The target was a redoxin domain-containing protein from Lacibacter, and the sequence used may cover just one of its domains. The binding site combined a loop near the N-terminus with a strand near the C-terminus, and the binder was a 119-residue nanobody.

Target sequence: MRNILFTVVLFLAAFNIQAQTKADTIPAHLQNLRLPDFKLLLTDSSTSFYTEQLSKKKTTVLMSFSPDCDHCKNQTKELIENIQKLKSVQIVMATTYPFEMMKQFYIDYQISTYKNIIMGRDVLYFFPKYYRNHYLPLITIYNKNGELIHYFDGGVPTAKLIELATK

Starting nanobody: QVQLQESGGGLVQSGGSLRLSCAASRNDSLIIRLGWYRQAPGNQRELVASISGNGSTNYVDSVKGRFTISRDIAENTVYLQMNSLNPEDTAVYYCKGLVLGSRELTTYWGKGTQVTVSS

The predicted pose of the binder on its target:
Amino acid sequence: MRNILFTVVLFLAAFNIQAQTKADTIPAHLQNLRLPDFKLLLTDSSTSFYTEQLSKKKTTVLMSFSPDCDHCKNQTKELIENIQKLKSVQIVMATTYPFEMMKQFYIDYQISTYKNIIMGRDVLYFFPKYYRNHYLPLITIYNKNGELIHYFDGGVPTAKLIELATK
Amino acid sequence: QVQLQESGGGLVQSGGSLRLSCAASRNDSLIIRLGWYRQAPGNQRELVASISGNGSTNYVDSVKGRFTISRDIAENTVYLQMNSLNPEDTAVYYCKGLVLGSRELTTYWGKGTQVTVSS
């Protein structure tokens, strides 16, 4: 009786050890590398912009940002200074920050003058939930087929961005 | 900082086999997607086989049934098993990987490894 119970406990312990075999997998959010479906509220506070409105034949740069983030301000300044080198690229700038802060940033950087930049508010907090980034700005690059080819958690030198996005 | 390194190339007789490996140089990186490419003298570099983030594989017609791409996620290594080799498979083989680092996900090329198949 005592030996039978001890044998059963050892069997269950050995079974549990074997059931805990390690398996490494690709992170779930990197198994699907397609440009995600998203919705942004534009600067008029009433018009929505959706993923399907993007050109299916252009490289897409998505930039998650905060209007009060110094790295985001520097990245934006450098993008604008080099915008002629990026005219073949569609740029989406998204923030979860309050609409009035986004609108002020939009005015301050004269975003309305750049045809290839779309700025909107991520009202549903889709981007931080989807990308799980730790820093800002988050820069993601999708090729003309809508496949993720690069991302940078915390920004990227603009010369490197141009190199990667215009090839 | 991440580098991809091919290994396993060499000289082999027609009908023989080779296994290529592509590994990342850093412990804190992860290969998400990888393609094997080859370039014969006078030709453009061409995709041979690829493996995606979800494990789906793709092959060009000339290697189907002979070549197998596989990934060992724990070892952070991608393999190309090449069977029934013929002289037309002679080329420099390169890996191109989408690699996740600590703060970035981007593509890297390896330096290439020579595969020579003698008749």

Every structure and binding verdict here came from computation, and none from experiment. Numbering runs sequentially along each chain, without an antibody scheme.

At the start, the nanobody's CDR3 lay along the target's I149–D153 strand, while CDR1, CDR2 and some framework residues met the target's loop around I26 and L33. Each round edited the best design so far, called the parent sequence.

Round 1 made the edit G53S in CDR2, where glycine had only grazed the target's I26, L30 and Q31. For the binder carrying G53S, the predicted association was disfavored relative to the parent sequence, and the edit was dropped. Serine hydrogen-bonded to the backbone of the target's L30 and Q31 and packed against its Q31 and L33. These added contacts do not explain the decline.

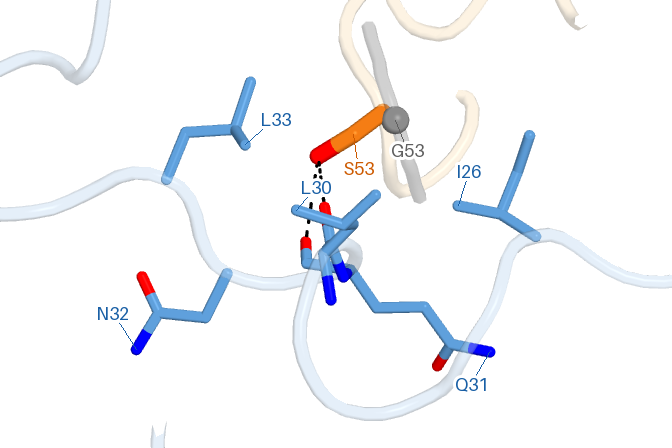
G53S beside the target's I26 and L30–L33, with the old side chain gray, the new one orange and target residues blue. Dashes in these pictures mark polar contacts in a single prediction; the text counts only contacts that most of the models share.

Round 2 combined S102G and T106N in CDR3. S102 had no lasting target contact, and T106 hydrogen-bonded to the target's H150. In terms of binding, the pair presumably made the nanobody superior to the parent sequence, and both edits were kept. G102 stayed clear, N106 preserved the hydrogen bond, and the binder's L100 shifted from the target's L30 to Y151. Glycine may have eased the turn of the loop, or asparagine may have suited H150 better.

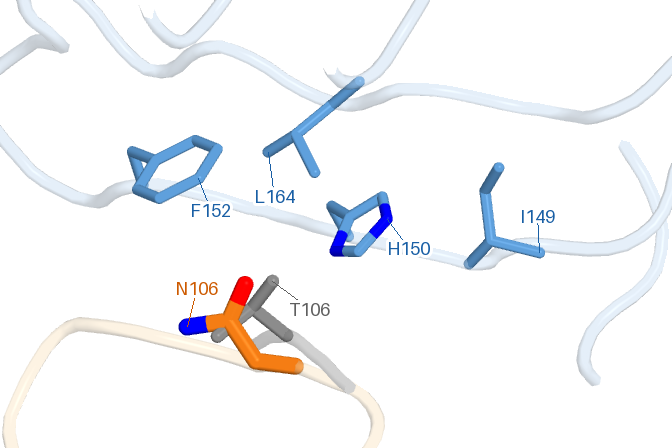
T106N with the target's I149, H150, F152 and L164.

Round 3 tried T107P, at a CDR3 threonine that brushed the target's I149 and H150. With proline in place, the target was predicted to be engaged better than by the parent sequence, so the edit was carried forward. P107 and the neighboring N106 now both packed against the target's H150, although the binder's L100 left Y151. Proline restricts the backbone and offers a nonpolar ring, so it plausibly steadied the loop against the histidine.

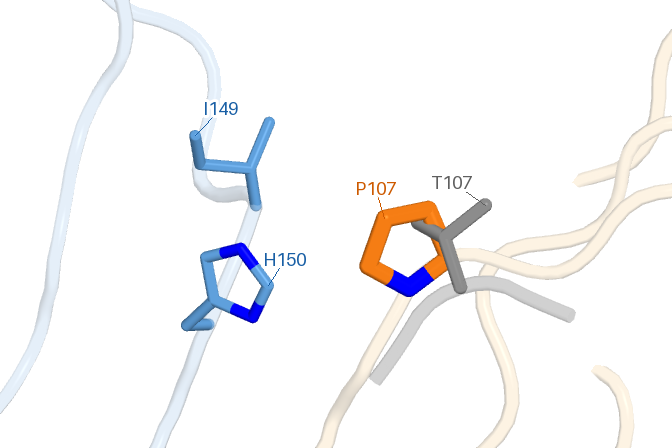
T107P with the target's I149 and H150.

Round 4 paired V99I with L100V in CDR3. V99 made no steady contact, and L100 only skimmed the target's L30. For the binder carrying both, the modelled association was favored over the parent sequence, and both were retained. I99 remained out of contact and V100 lightly touched the target's L30 and Y151, while the binder's R103 gained packing on D153 and its L105 on H150. The benefit may have been indirect, since β-branched residues favor an extended backbone that could seat CDR3 along the strand.

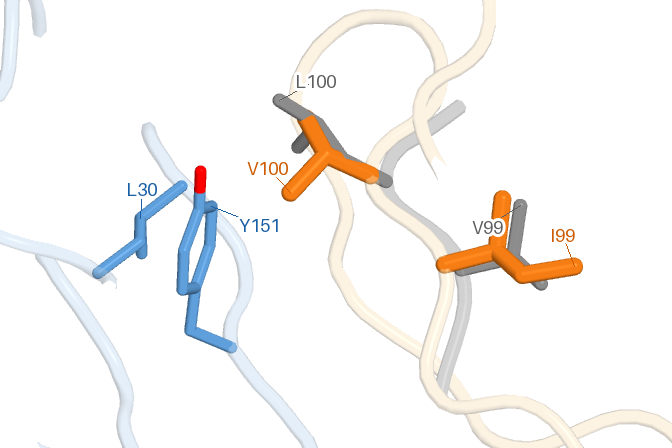
V99I and L100V with the target's L30 and Y151.

Round 5 introduced I32L in CDR1 and R103H in CDR3. I32 rested on the target's I26, L30 and L33; R103 packed on the target's Y135 and D153 and shared a backbone hydrogen bond with D153. The edits presumably made the binder far inferior to the parent sequence and were discarded. L32 kept the same partners, but H103 lost the packing on D153, and the binder's L30 left the target's P27. Shorter, mostly neutral histidine may be a poor substitute for arginine beside an aspartate, though the reshaped CDR1 could also have been responsible.

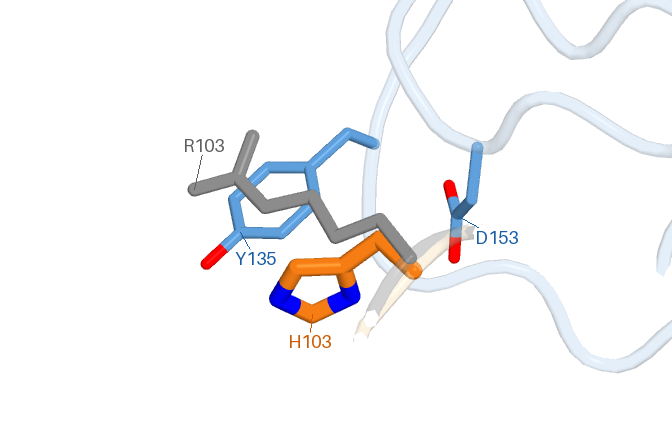
R103H with the target's Y135 and D153.

Round 6 tested N27Y in CDR1 with G53V in CDR2. N27 barely reached the target's Q20, and G53 grazed its I26, L30 and Q31. With these edits, the target was predicted to be engaged about as well as by the parent sequence, which stayed unchanged. Y27 found no steady partner, while V53 packed on the target's I26 and Q31. Packing appeared elsewhere too, but the binder's N54 lost a backbone hydrogen bond to Q31 and its R71 left I26. Gains and losses seem to have cancelled.

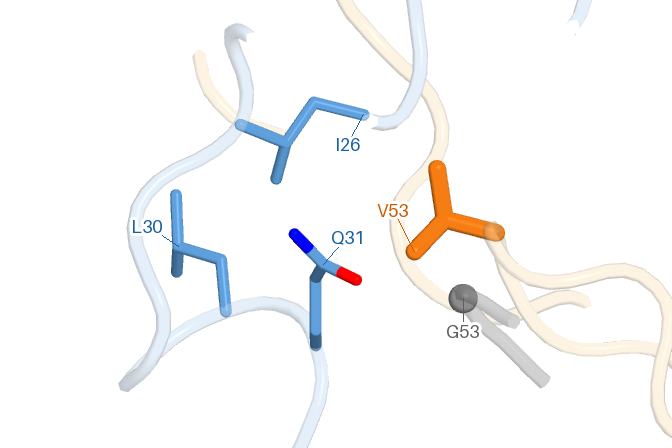
G53V with the target's I26, L30 and Q31, the old binder laid onto the new pose.

Round 7 made I32K and R33M in CDR1. I32 sat on the target's I26, L30 and L33, and the binder's R33 packed on L33 and had been seen hydrogen-bonding to the backbone of the target's L148. The predicted association was strongly disfavored relative to the parent sequence, and neither edit survived. No reliable binding arrangement emerged. Lysine would bring charge into a hydrophobic patch, and methionine cannot reproduce arginine's polar interactions, so either could have been damaging.

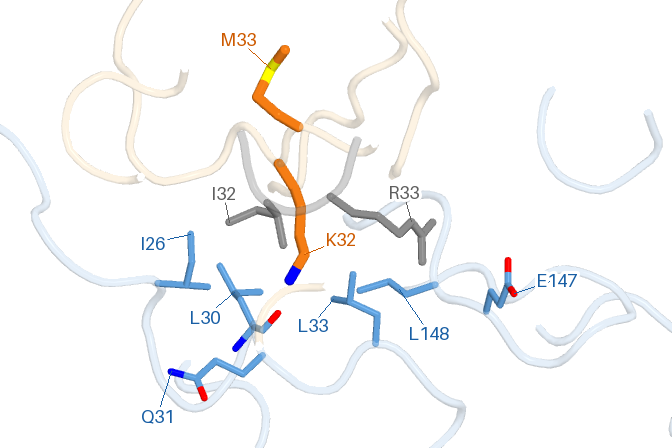
I32K and R33M laid onto the earlier pose, near the target's I26, L30, Q31, L33, E147 and L148.

Round 8 brought L98D and E104Y into CDR3. L98 packed on the target's L33 and I149, and E104 on its F152. The pair presumably left the binder far inferior to the parent sequence and was set aside. D98 made no steady contact, while Y104 kept F152 and added a backbone hydrogen bond to the target's Y151. The nanobody shifted, gaining a salt bridge from its R33 to E147 but loosening its hold on the target's I26 and P27. A carboxylate between hydrophobic side chains was a likely cause.

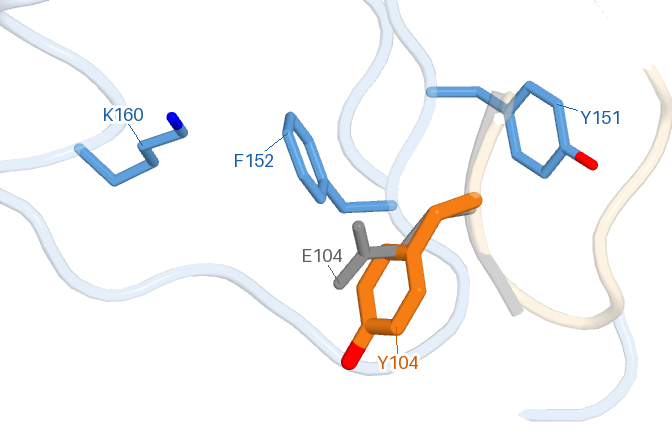
E104Y with the target's Y151, F152 and K160.

Round 9 changed the same leucine alone, with L98H, again where the binder spanned the target's L33 and I149. The target was predicted to be engaged much worse than by the parent sequence, and leucine stayed. H98 reached I149 but no longer L33. A flat, polar ring apparently could not join the target's loop and strand as leucine had.

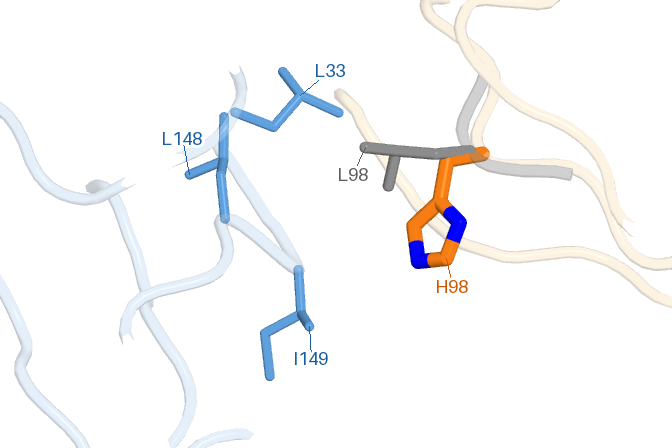
L98H with the target's L33, L148 and I149.

Round 10 combined L30I in CDR1 with N106R in CDR3. The binder's L30 lay against the target's A23, I26 and P27, and N106 both packed on and hydrogen-bonded to the target's H150. For this binder, the computed association was heavily disfavored relative to the parent sequence, and the edits were dropped. The complex could not be modelled with confidence. Isoleucine's earlier branch may have fitted the loop poorly, or arginine may have been too long for the space beside H150.

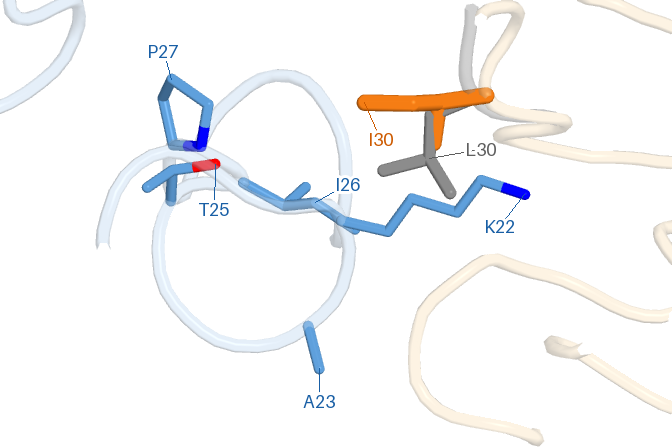
L30I with the target's K22, A23, T25, I26 and P27.

Round 11 applied N106T, restoring the starting residue where asparagine packed on and hydrogen-bonded to the target's H150. The edit presumably made the binder far inferior to the parent sequence, so asparagine remained. Threonine kept the hydrogen bond but lost the packing. This suggests that the flat amide's fit against histidine mattered, and that T106N contributed in round 2, although the surrounding loop had since changed.

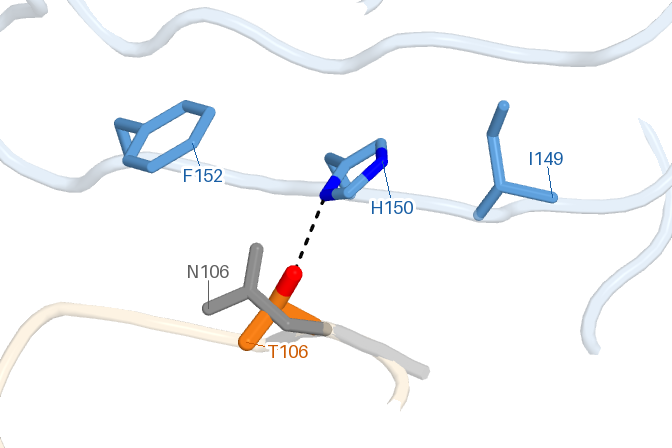
N106T with the target's I149, H150 and F152.

Round 12 paired L98M with L105W in CDR3. L98 contacted the target's L33 and I149; L105 packed on the target's L148, H150 and Y151 and formed a backbone hydrogen bond with Y151. With both edits, modelled engagement was much worse than with the parent sequence, and neither was kept. M98 only brushed I149 and H150. W105 retained leucine's contacts and added I149, but CDR1 lost packing on the target's I26, P27 and L30. The bulky indole may have pried CDR1 away, or losing L98 may have been enough.

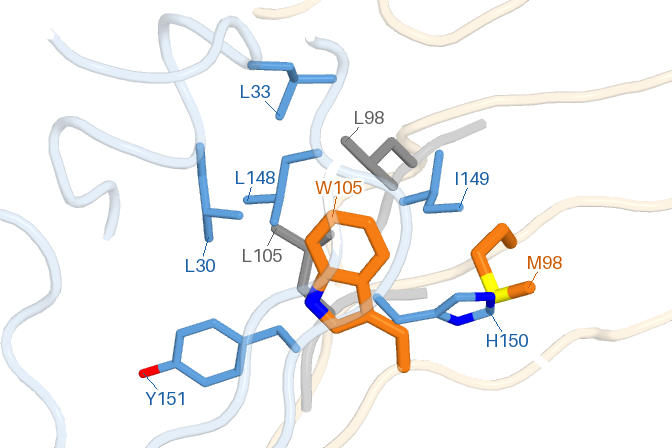
L98M and L105W with the target's L30, L33 and L148–Y151.

Round 13 tried R103D and L105I, at the CDR3 residues whose backbones paired with the target's D153 and Y151 and whose side chains packed nearby. The predicted association was strongly disfavored relative to the parent sequence, which was retained. No trustworthy pose was found. D103 would place a negative charge beside the target's D153, and I105 might crowd the paired strands.

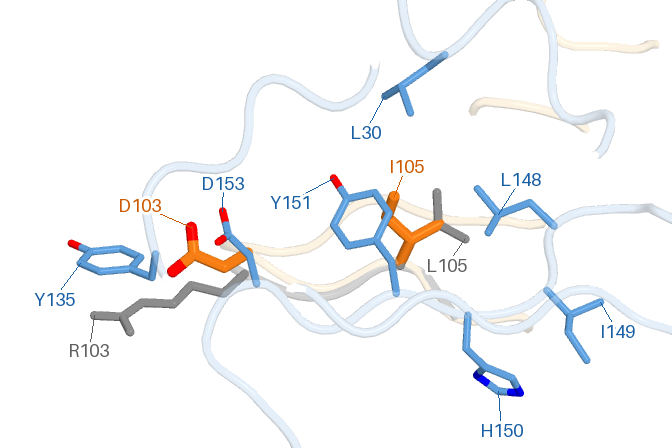
R103D and L105I laid onto the earlier pose, near the target's L30, Y135, L148–Y151 and D153.

Round 14 made the single edit L98I, at the leucine touching the target's L33 and I149. In terms of binding, it presumably made the nanobody far inferior to the parent sequence, and it was discarded. The model offered no dependable placement. Since isoleucine matches leucine in size and hydrophobicity, this position seemed to require leucine's particular shape.

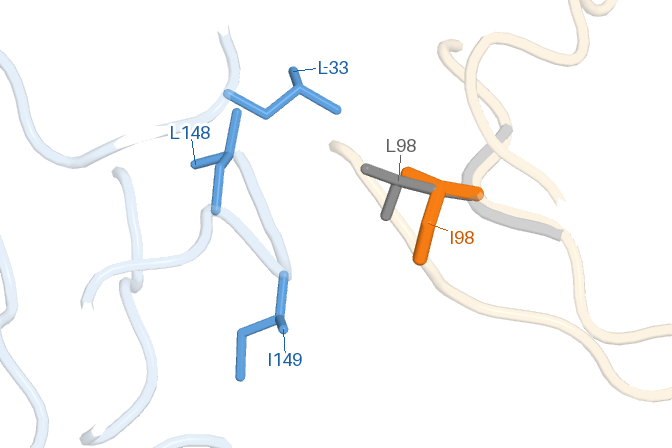
L98I laid onto the earlier pose, near the target's L33, L148 and I149.

Round 15 introduced V100W and G101L in CDR3. V100 lightly touched the target's L30 and Y151, and G101 had no steady partner. With the pair in place, the target was predicted to be engaged better than by the parent sequence, and both edits were adopted. W100 packed on L30 and Y151, while L101 stayed clear. The binder's R33 gained a salt bridge to E147, its R103 a hydrogen bond to the D153 backbone, and its N106 packing on F152, although its L105 left H150. The indole probably filled space between loop and strand, but L101 may also have shaped CDR3.

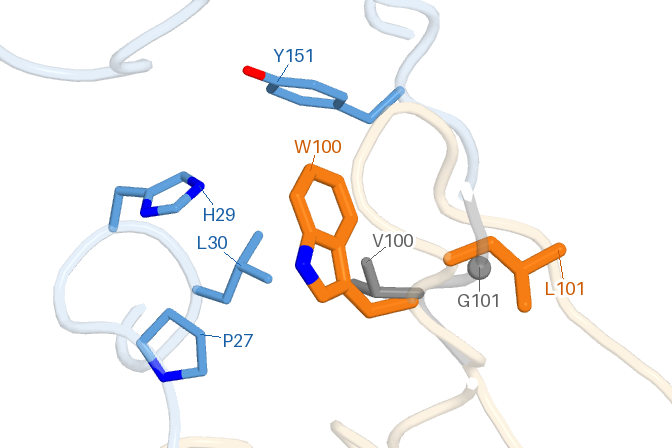
V100W and G101L with the target's P27, H29, L30 and Y151.

Round 16 tested W100E and L105A. W100 lay on the target's L30 and Y151, and L105 on its L148 and Y151. The computed association was greatly disfavored relative to the parent sequence, and both edits were dropped. E100 packed only on L30, and A105 kept just the backbone hydrogen bond to Y151. The binder's R33 also lost its salt bridge, and its L98 left I149. Stripping nonpolar surface from around the target's Y151 likely loosened the wider interface.

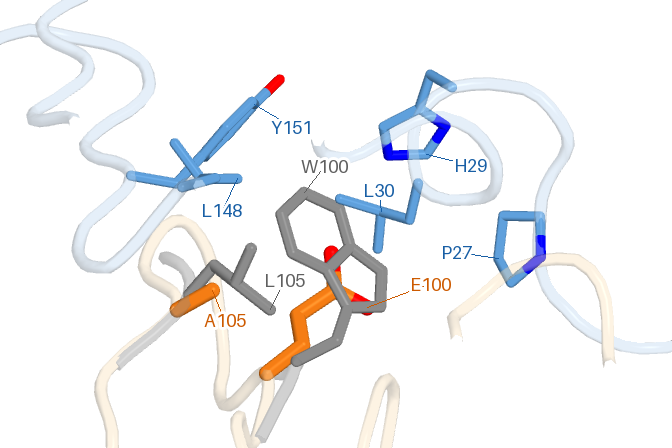
W100E and L105A with the target's P27, H29, L30, L148 and Y151.

The best design was therefore that of round 15, carrying V99I, L100W, G101L, S102G, T106N and T107P, all in CDR3. It was predicted to bind far better than the starting nanobody, with a confidently modelled interface.

Final nanobody: QVQLQESGGGLVQSGGSLRLSCAASRNDSLIIRLGWYRQAPGNQRELVASISGNGSTNYVDSVKGRFTISRDIAENTVYLQMNSLNPEDTAVYYCKGLIWLGRELNPYWGKGTQVTVSS

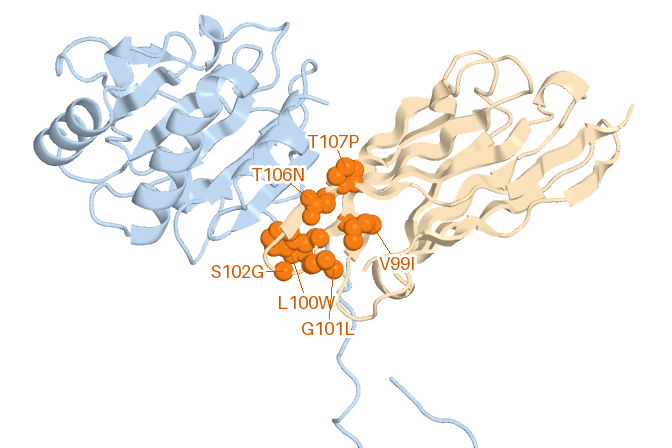
The whole final complex, with the target pale blue, the binder pale orange and side chains that differ from the start as orange spheres.

For this target, the predictions favored a CDR3 that paired with the strand through the backbones of binder residues 103 and 105 and joined it to the N-terminal loop with nonpolar side chains. The clearest preferences, supported by single edits, were leucine at 98 against the target's L33 and I149, and asparagine at 106 and proline at 107 against its H150. Paired edits suggested a large aromatic at 100 over the target's L30 and Y151, arginine at 103 beside its D153, and leucine at 105. On the loop side, the favored binder kept L30 and I32 on the target's I26, with R33 reaching the target's E147.

The predictions argued against charge at the binder's hydrophobic positions, an acid facing the target's D153, and even conservative replacement of the binder's L98. Adding a side chain at binder position 53 brought more contacts there but no predicted gain.